Target, a DUF1828 domain-containing protein: MASNLCMVGNIEHLLVSYHKWLEEKTTWKQLKDWVEITTPYLDCHNDYIQIYLKQQGDSYILTDDSWTIDDLSQFSSLPDSAKWQRFLETTLNGFGVYKNNNAIYVETNQQNFALAKHNLIQAILAVNNFLITND

Starting nanobody (VHH), numbered sequentially like the target: EVQLVESGGGVVQPGGSLRLSCAASGFSSDVYVLYWYRQAAGIERELIASIRIGRSGKYVKSVKGRFTISRDNSENTMYLQMNSLRAEDTGLYYCATRPPRVVSDSGADHWGQGTLVTVSS

Co-folded model of the target and the binder:
Amino acid sequence: MASNLCMVGNIEHLLVSYHKWLEEKTTWKQLKDWVEITTPYLDCHNDYIQIYLKQQGDSYILTDDSWTIDDLSQFSSLPDSAKWQRFLETTLNGFGVYKNNNAIYVETNQQNFALAKHNLIQAILAVNNFLITND
Amino acid sequence: EVQLVESGGGVVQPGGSLRLSCAASGFSSDVYVLYWYRQAAGIERELIASIRIGRSGKYVKSVKGRFTISRDNSENTMYLQMNSLRAEDTGLYYCATRPPRVVSDSGADHWGQGTLVTVSS
């Protein structure tokens, strides 16, 4: 009865087609000790966001290999230091990801991998958007 | 072991152009990232450009618009096209590389020996 009130026909098919598209557009390549994952998400240079995966014992590490922050700090002008520091702390803590030097990363396990990857990509996108918003 | 060999340096007048090459050997064709650094006399090496496979080149502000980094994966070679050269571009130019990392950063792991660029009238 209530399920018949959906105003968009084929909503389940549309959702499946999005997930299928996302799967098809996500690729990977083995580097020595790391897997490079290429996502369909775009950074501010119109390049696909790439993240790196390594198994470490029973856990996994996902990282952007410093690319996001290095792009802001080494190749572009940054806003004043206080604004940058507040933004970075708030954003990373908000998505539950960490920073070591300029590498944004998260440690996870098989059960939590999808959420951890999702949150890392969101953090990367938020940092990239900072450049656009503050240029 | 990865070996990097730079070439293409020389003497050029201000406003001139040079094209540097960096040949990699002992590397898989899947070389992850390549850098160009330069070092003027009496100062520390500075990063000037970088490129990853399948990505756009990135540049520091002092060279952006004048220098173009590219790579030829079929020959395991990276190039730096330098246009509109200035006296301050004089220095020893190195190519360098590193693997991905997350917990320890020490800059590049492998360096070439450098190629000298002199911009003088």

The site mixes acidic loop residues (D43, D47, D65) with aromatics from a loop (W34), a strand (Y52) and helical structure (W67, F75). The nanobody's CDR2 spans target D43, D47, W67 and F75, while CDR1 and CDR3 meet around target L31, Y52 and D65. All structures and binding effects described here come from computation, not measurement.

## Mutant 1: R55K

Binder R55, in CDR2, forms a salt bridge with target D43, rests against D47 and hydrogen bonds to Q50. Replacing it with lysine is predicted to improve binding, making this mutant the current lead. K55 keeps the bridge, reaches target W67 and hydrogen bonds to the Y48 backbone instead of Q50. Nearby, binder R52 gains a bond to the target D65 backbone, while binder K58 loses its bridge to D71. The benefit may come from this local rearrangement.

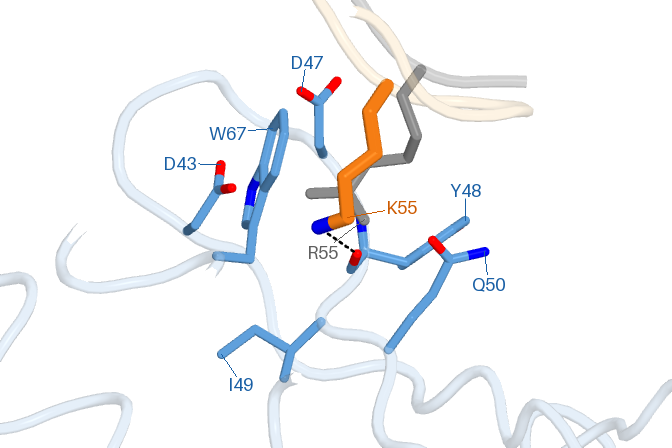
R55K beside target D43, D47, Y48, Q50 and W67, with the old side chain gray, the new one orange and target residues blue. The close-ups each come from a single predicted structure, whose polar contacts are dashed; a bond that most other predictions lack is treated as absent in the text.

## Mutant 2: I53R

I53 in CDR2 only grazes target K29 and Q50. Arginine here is computed to be favorable and is carried forward. R53 forms a salt bridge with target E36, lies against K29 and bonds to Q50 through its own backbone. Reaching the acid probably outweighs the cost of approaching a lysine.

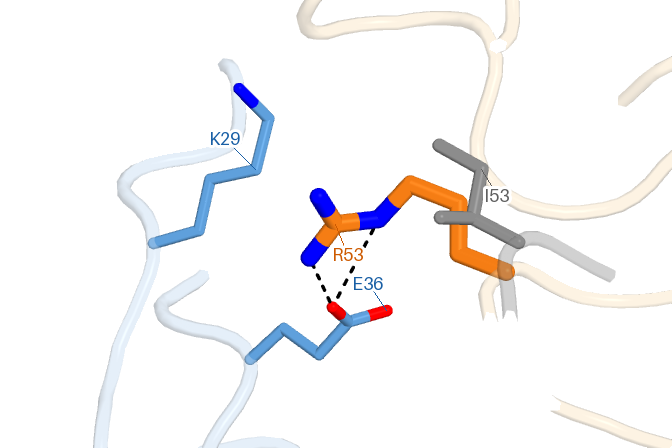
I53R with target K29 and E36.

## Mutant 3: V102I

In CDR3, V102 touches target T63 and Y105, and its backbone hydrogen bonds to N100. The change is predicted to be neutral, so valine stays. Isoleucine preserves these contacts and adds target I61 and A103, but the extra packing apparently counts for little.

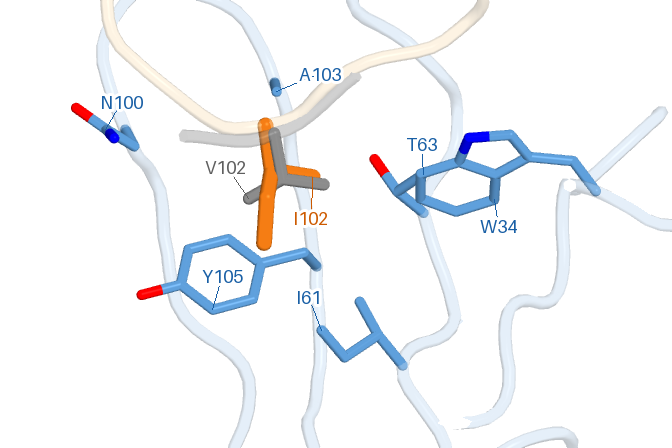
V102I among target I61, T63, N100, A103 and Y105.

## Mutant 4: R52H

R52 in CDR2 holds target D65 by a salt bridge and a hydrogen bond to its backbone, and also leans on W67. Histidine is predicted to impair binding and is not kept. H52 retains only the W67 contact. Shorter and mostly uncharged, it probably cannot replace arginine as a partner for the aspartate.

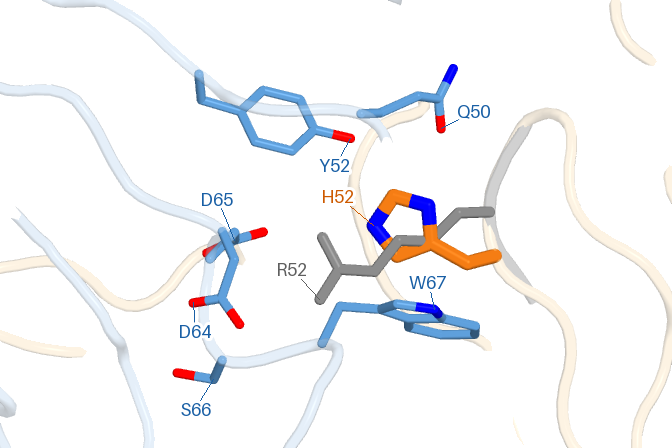
R52H near target Y52, D65 and W67.

## Mutant 5: R52S

Serine now replaces the same arginine, the partner of target D65 and W67. This is predicted to destabilize the complex greatly, and R52 remains. S52 has no lasting contact with the target, the nanobody shifts, and binder R53 loses its hold on target K29 and Q50. Histidine at least kept W67, which suggests that both the charge and the packing of R52 help position the binder.

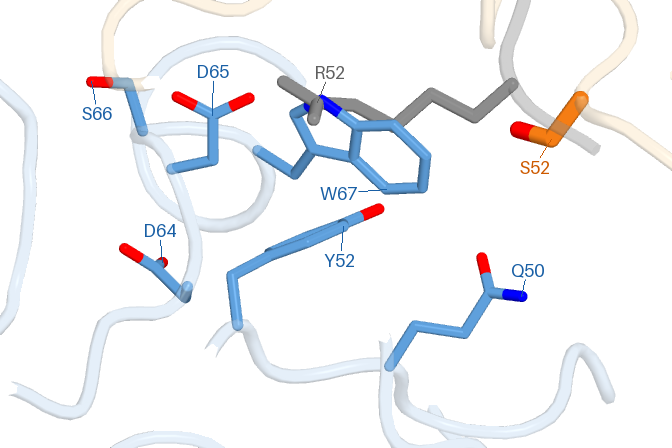
R52S with target Y52, D65 and W67.

## Mutant 6: P100K

P100 in CDR3 nestles among target L31, W34, Y52 and D65, with a backbone hydrogen bond to W34. Lysine is computed to be strongly unfavorable, leaving the current lead unchanged. The nanobody docks differently, with K100 pairing with target E36 but lying close to the like-charged K29. A compact, rigid ring likely suits this largely hydrophobic patch better than a long, charged chain, and may also shape the loop.

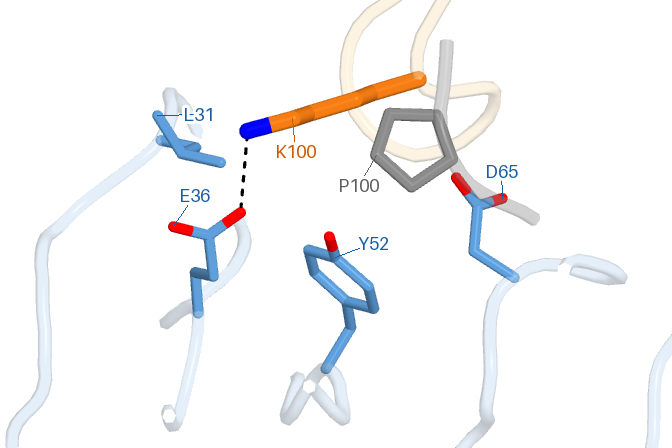
P100K with target L31, E36, Y52 and D65, the old binder laid onto the new pose.

## Mutant 7: K55R

Binder K55 bridges to target D43, bonds to the Y48 backbone and touches D47, Q50 and W67. Restoring arginine, now alongside R53, is predicted to leave binding about the same, so lysine stays. R55 keeps all these contacts except Q50. Either positive residue seems to serve, and the earlier advantage of lysine may depend on its surroundings.

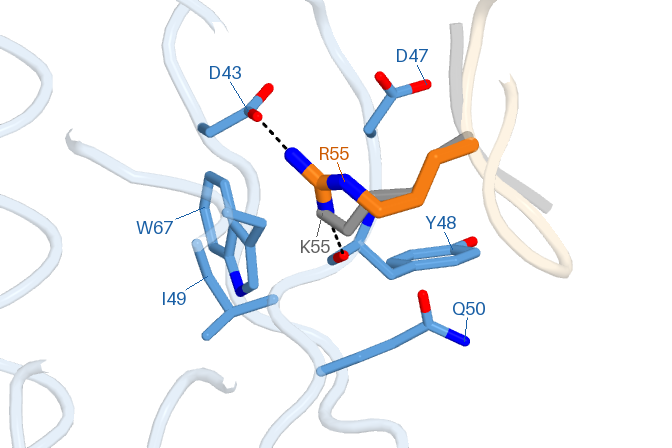
K55R beside target D43, D47, Y48, Q50 and W67.

## Mutant 8: V31D

V31 in CDR1 makes no consistent contact with the target. Aspartate is predicted to be beneficial and joins the current lead. D31 touches target L31, while binder Y32 loses contacts with L31, Y52 and D65. Binder R52 picks up target Y52, and binder S50 picks up F75. Attraction to nearby target K29 may contribute, though the contacts at this stage do not clearly explain the gain.

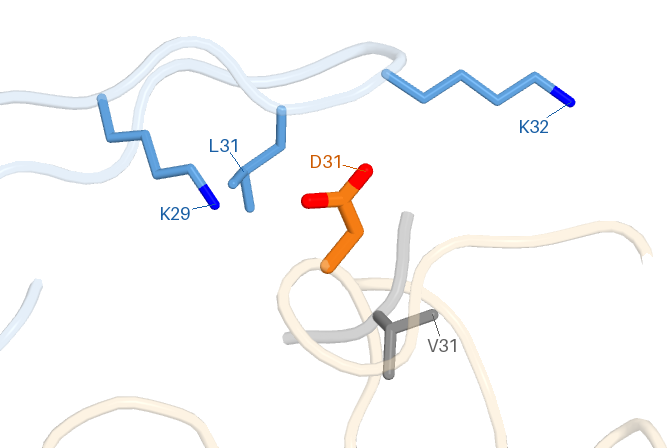
V31D near target K29, L31 and K32.

## Mutant 9: I51L

I51 in CDR2 just brushes target W67. Its isomer leucine is predicted to be deleterious and is dropped. L51 has no stable target contact, but so small a loss hardly explains the result. The branching of isoleucine may instead support the shape of CDR2.

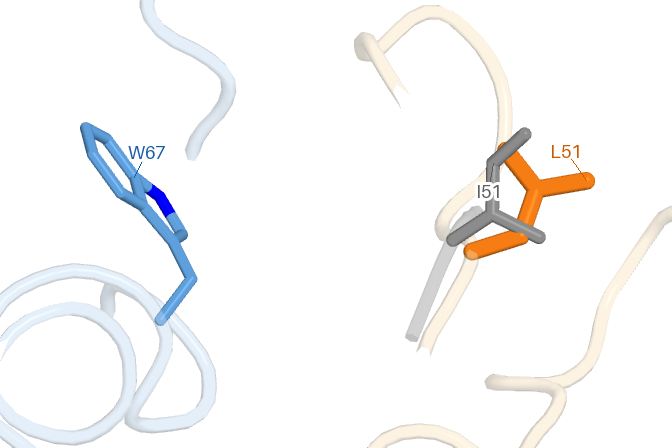
I51L next to target W67.

## Mutant 10: K55F

Phenylalanine replaces the CDR2 lysine that pairs with target D43 and bonds to the Y48 backbone. The change is predicted to impair binding severely, and K55 is retained. F55 still lies against target D47, Q50 and W67 but makes neither polar interaction. A bulky, uncharged ring is probably a poor match for this acidic loop.

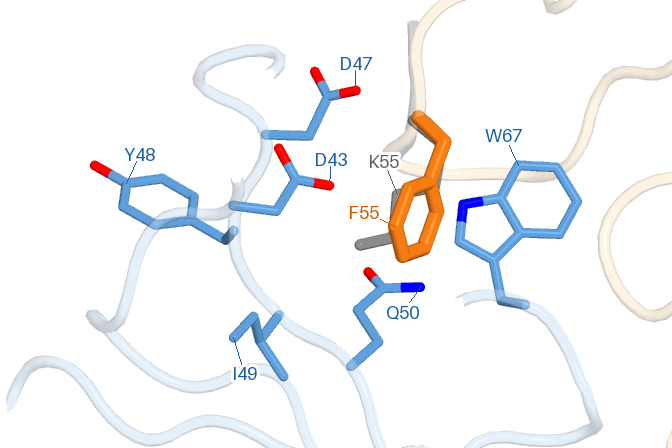
K55F among target D43, D47, Y48, Q50 and W67.

## Mutant 11: V102I

This change recurs with D31 in place, where binder V102 contacts target W34, T63 and Y105. The computed effect is neutral, and the current lead stands. I102 keeps these neighbors and adds a backbone hydrogen bond to target N100, while binder S104 loses one to target N101. The gain and loss may cancel.

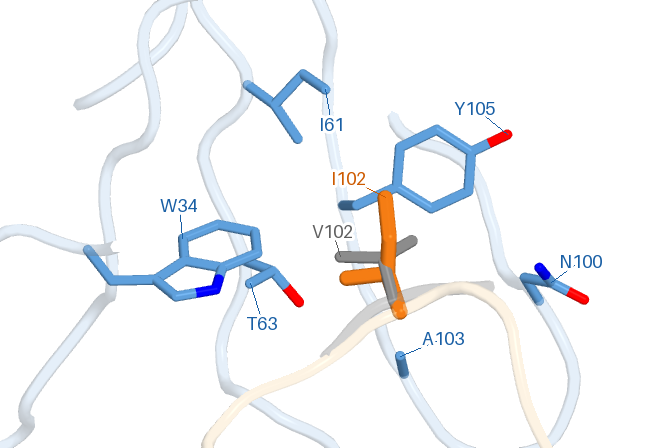
V102I with target W34, T63, N100 and Y105.

## Mutant 12: K55V

Here valine replaces binder K55, which engages target D43, D47, Y48, Q50 and W67. The mutant is predicted to destabilize the complex and is set aside. V55 touches only D47 and W67. As with phenylalanine, losing the charge and the hydrogen bond is the likely cause, and the milder penalty may reflect a smaller group that is easier to accommodate.

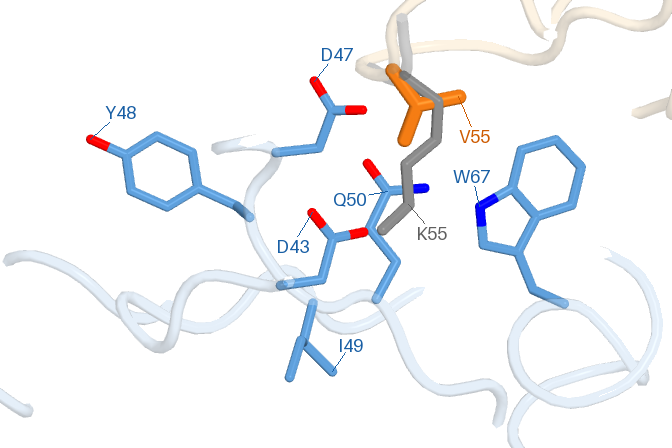
K55V near target D43, D47, Y48, Q50 and W67.

## Mutant 13: S50Y

S50 in CDR2 sits against target F75. Tyrosine is computed to be unfavorable, so serine stays. Y50 contacts target W67 and Q74 instead, while binder framework residue L47 loses Q74 and F75, and binder K58 loses its bond to the W67 backbone. The large ring appears to crowd its neighbors away from the helix.

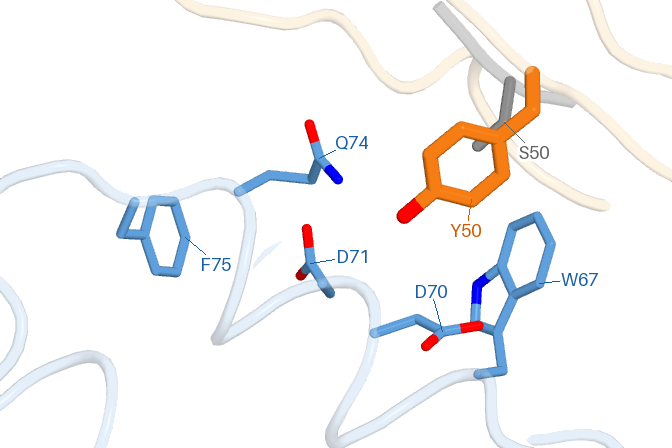
S50Y beside target W67, Q74 and F75.

## Mutant 14: K58R+V102D

K58 in CDR2 touches target W67, D71 and F75 and bonds to the W67 backbone, while V102 in CDR3 rests on target W34, T63 and Y105. Together the changes are predicted to stabilize the complex, and both are carried forward.

R58 gives up W67 but hydrogen bonds to target H45 and forms a salt bridge with D71. D102 pairs with target K54, and neighboring binder V103 takes up contacts with target T63, N100 and A103, although binder P100 loses its hydrogen bond to W34. The new charge pairs plausibly drive the gain, but neither change is tested alone, so neither can be given the credit.

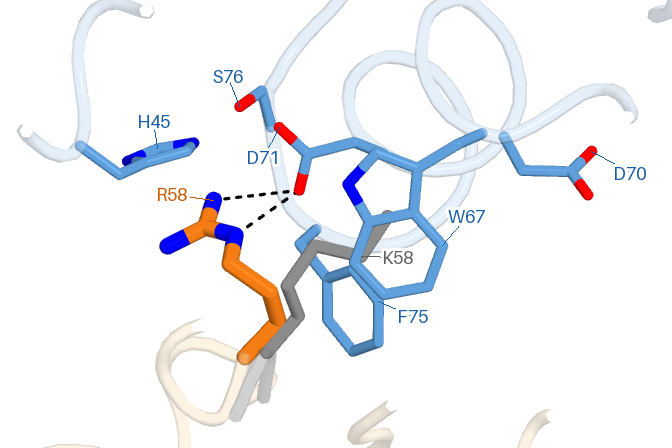
K58R with target H45, W67, D71 and F75.

## Mutant 15: R58A

Alanine truncates binder R58, which spans target H45, D71 and F75. The change is predicted to be highly deleterious and is not adopted. A58 keeps only F75, and binder R52 and K55 also lose some packing against the target. The arginine's polar contacts probably steady much of CDR2, though this comparison does not show how much it offers over lysine.

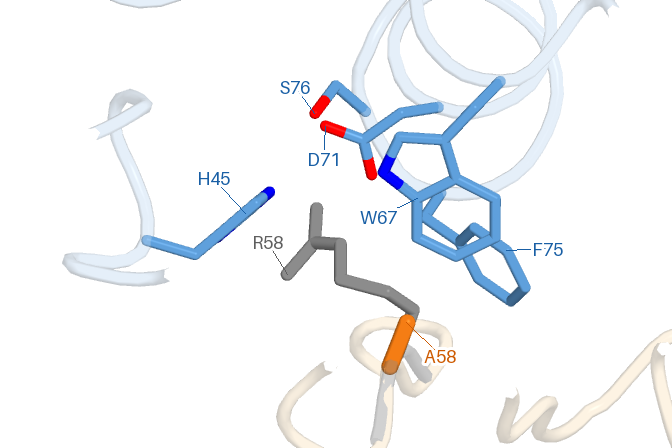
R58A near target H45, D71 and F75.

## The final design and what the target favors

The best design overall is mutant 14, which carries V31D+I53R+R55K+K58R+V102D. It is predicted to improve binding greatly over the start, and its interface is modelled with confidence.

Final sequence: EVQLVESGGGVVQPGGSLRLSCAASGFSSDDYVLYWYRQAAGIERELIASIRRGKSGRYVKSVKGRFTISRDNSENTMYLQMNSLRAEDTGLYYCATRPPRDVSDSGADHWGQGTLVTVSS

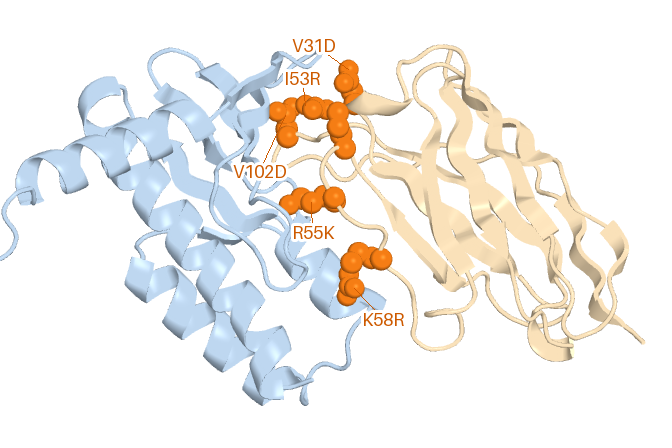
The whole final complex, with the target pale blue, the binder pale orange and side chains that differ from the start as orange spheres.

The predictions favor a CDR2 whose long, positive side chains reach the target's acids: R52 for D65, R53 for E36, and R58 for D71 along with H45. Binder position 55 accepts lysine or arginine beside the acidic loop, although in the final model K55 keeps its bond to the target Y48 backbone without the D43 bridge. A small residue at binder position 50 appears to leave room for framework L47, which joins V60 against target F75.

In CDR3, the predictions favor proline at 100 against target W34. Binder position 102 tolerates valine or isoleucine, and aspartate facing target K54 is favored in combination with R58. In CDR1, aspartate is preferred to valine at 31, and both D30 and D31 pair with target K29 in the final model. Binder R98 and R101 also hold target D65, and V103 covers target T63, A103 and Y105, but these positions remain untested.

The largest predicted losses in binding come from cutting binder R52 or R58 down to a small residue, placing phenylalanine at 55, or replacing P100 with lysine. The predictions also argue against histidine at 52, valine at 55, tyrosine at 50 and even the conservative leucine at 51.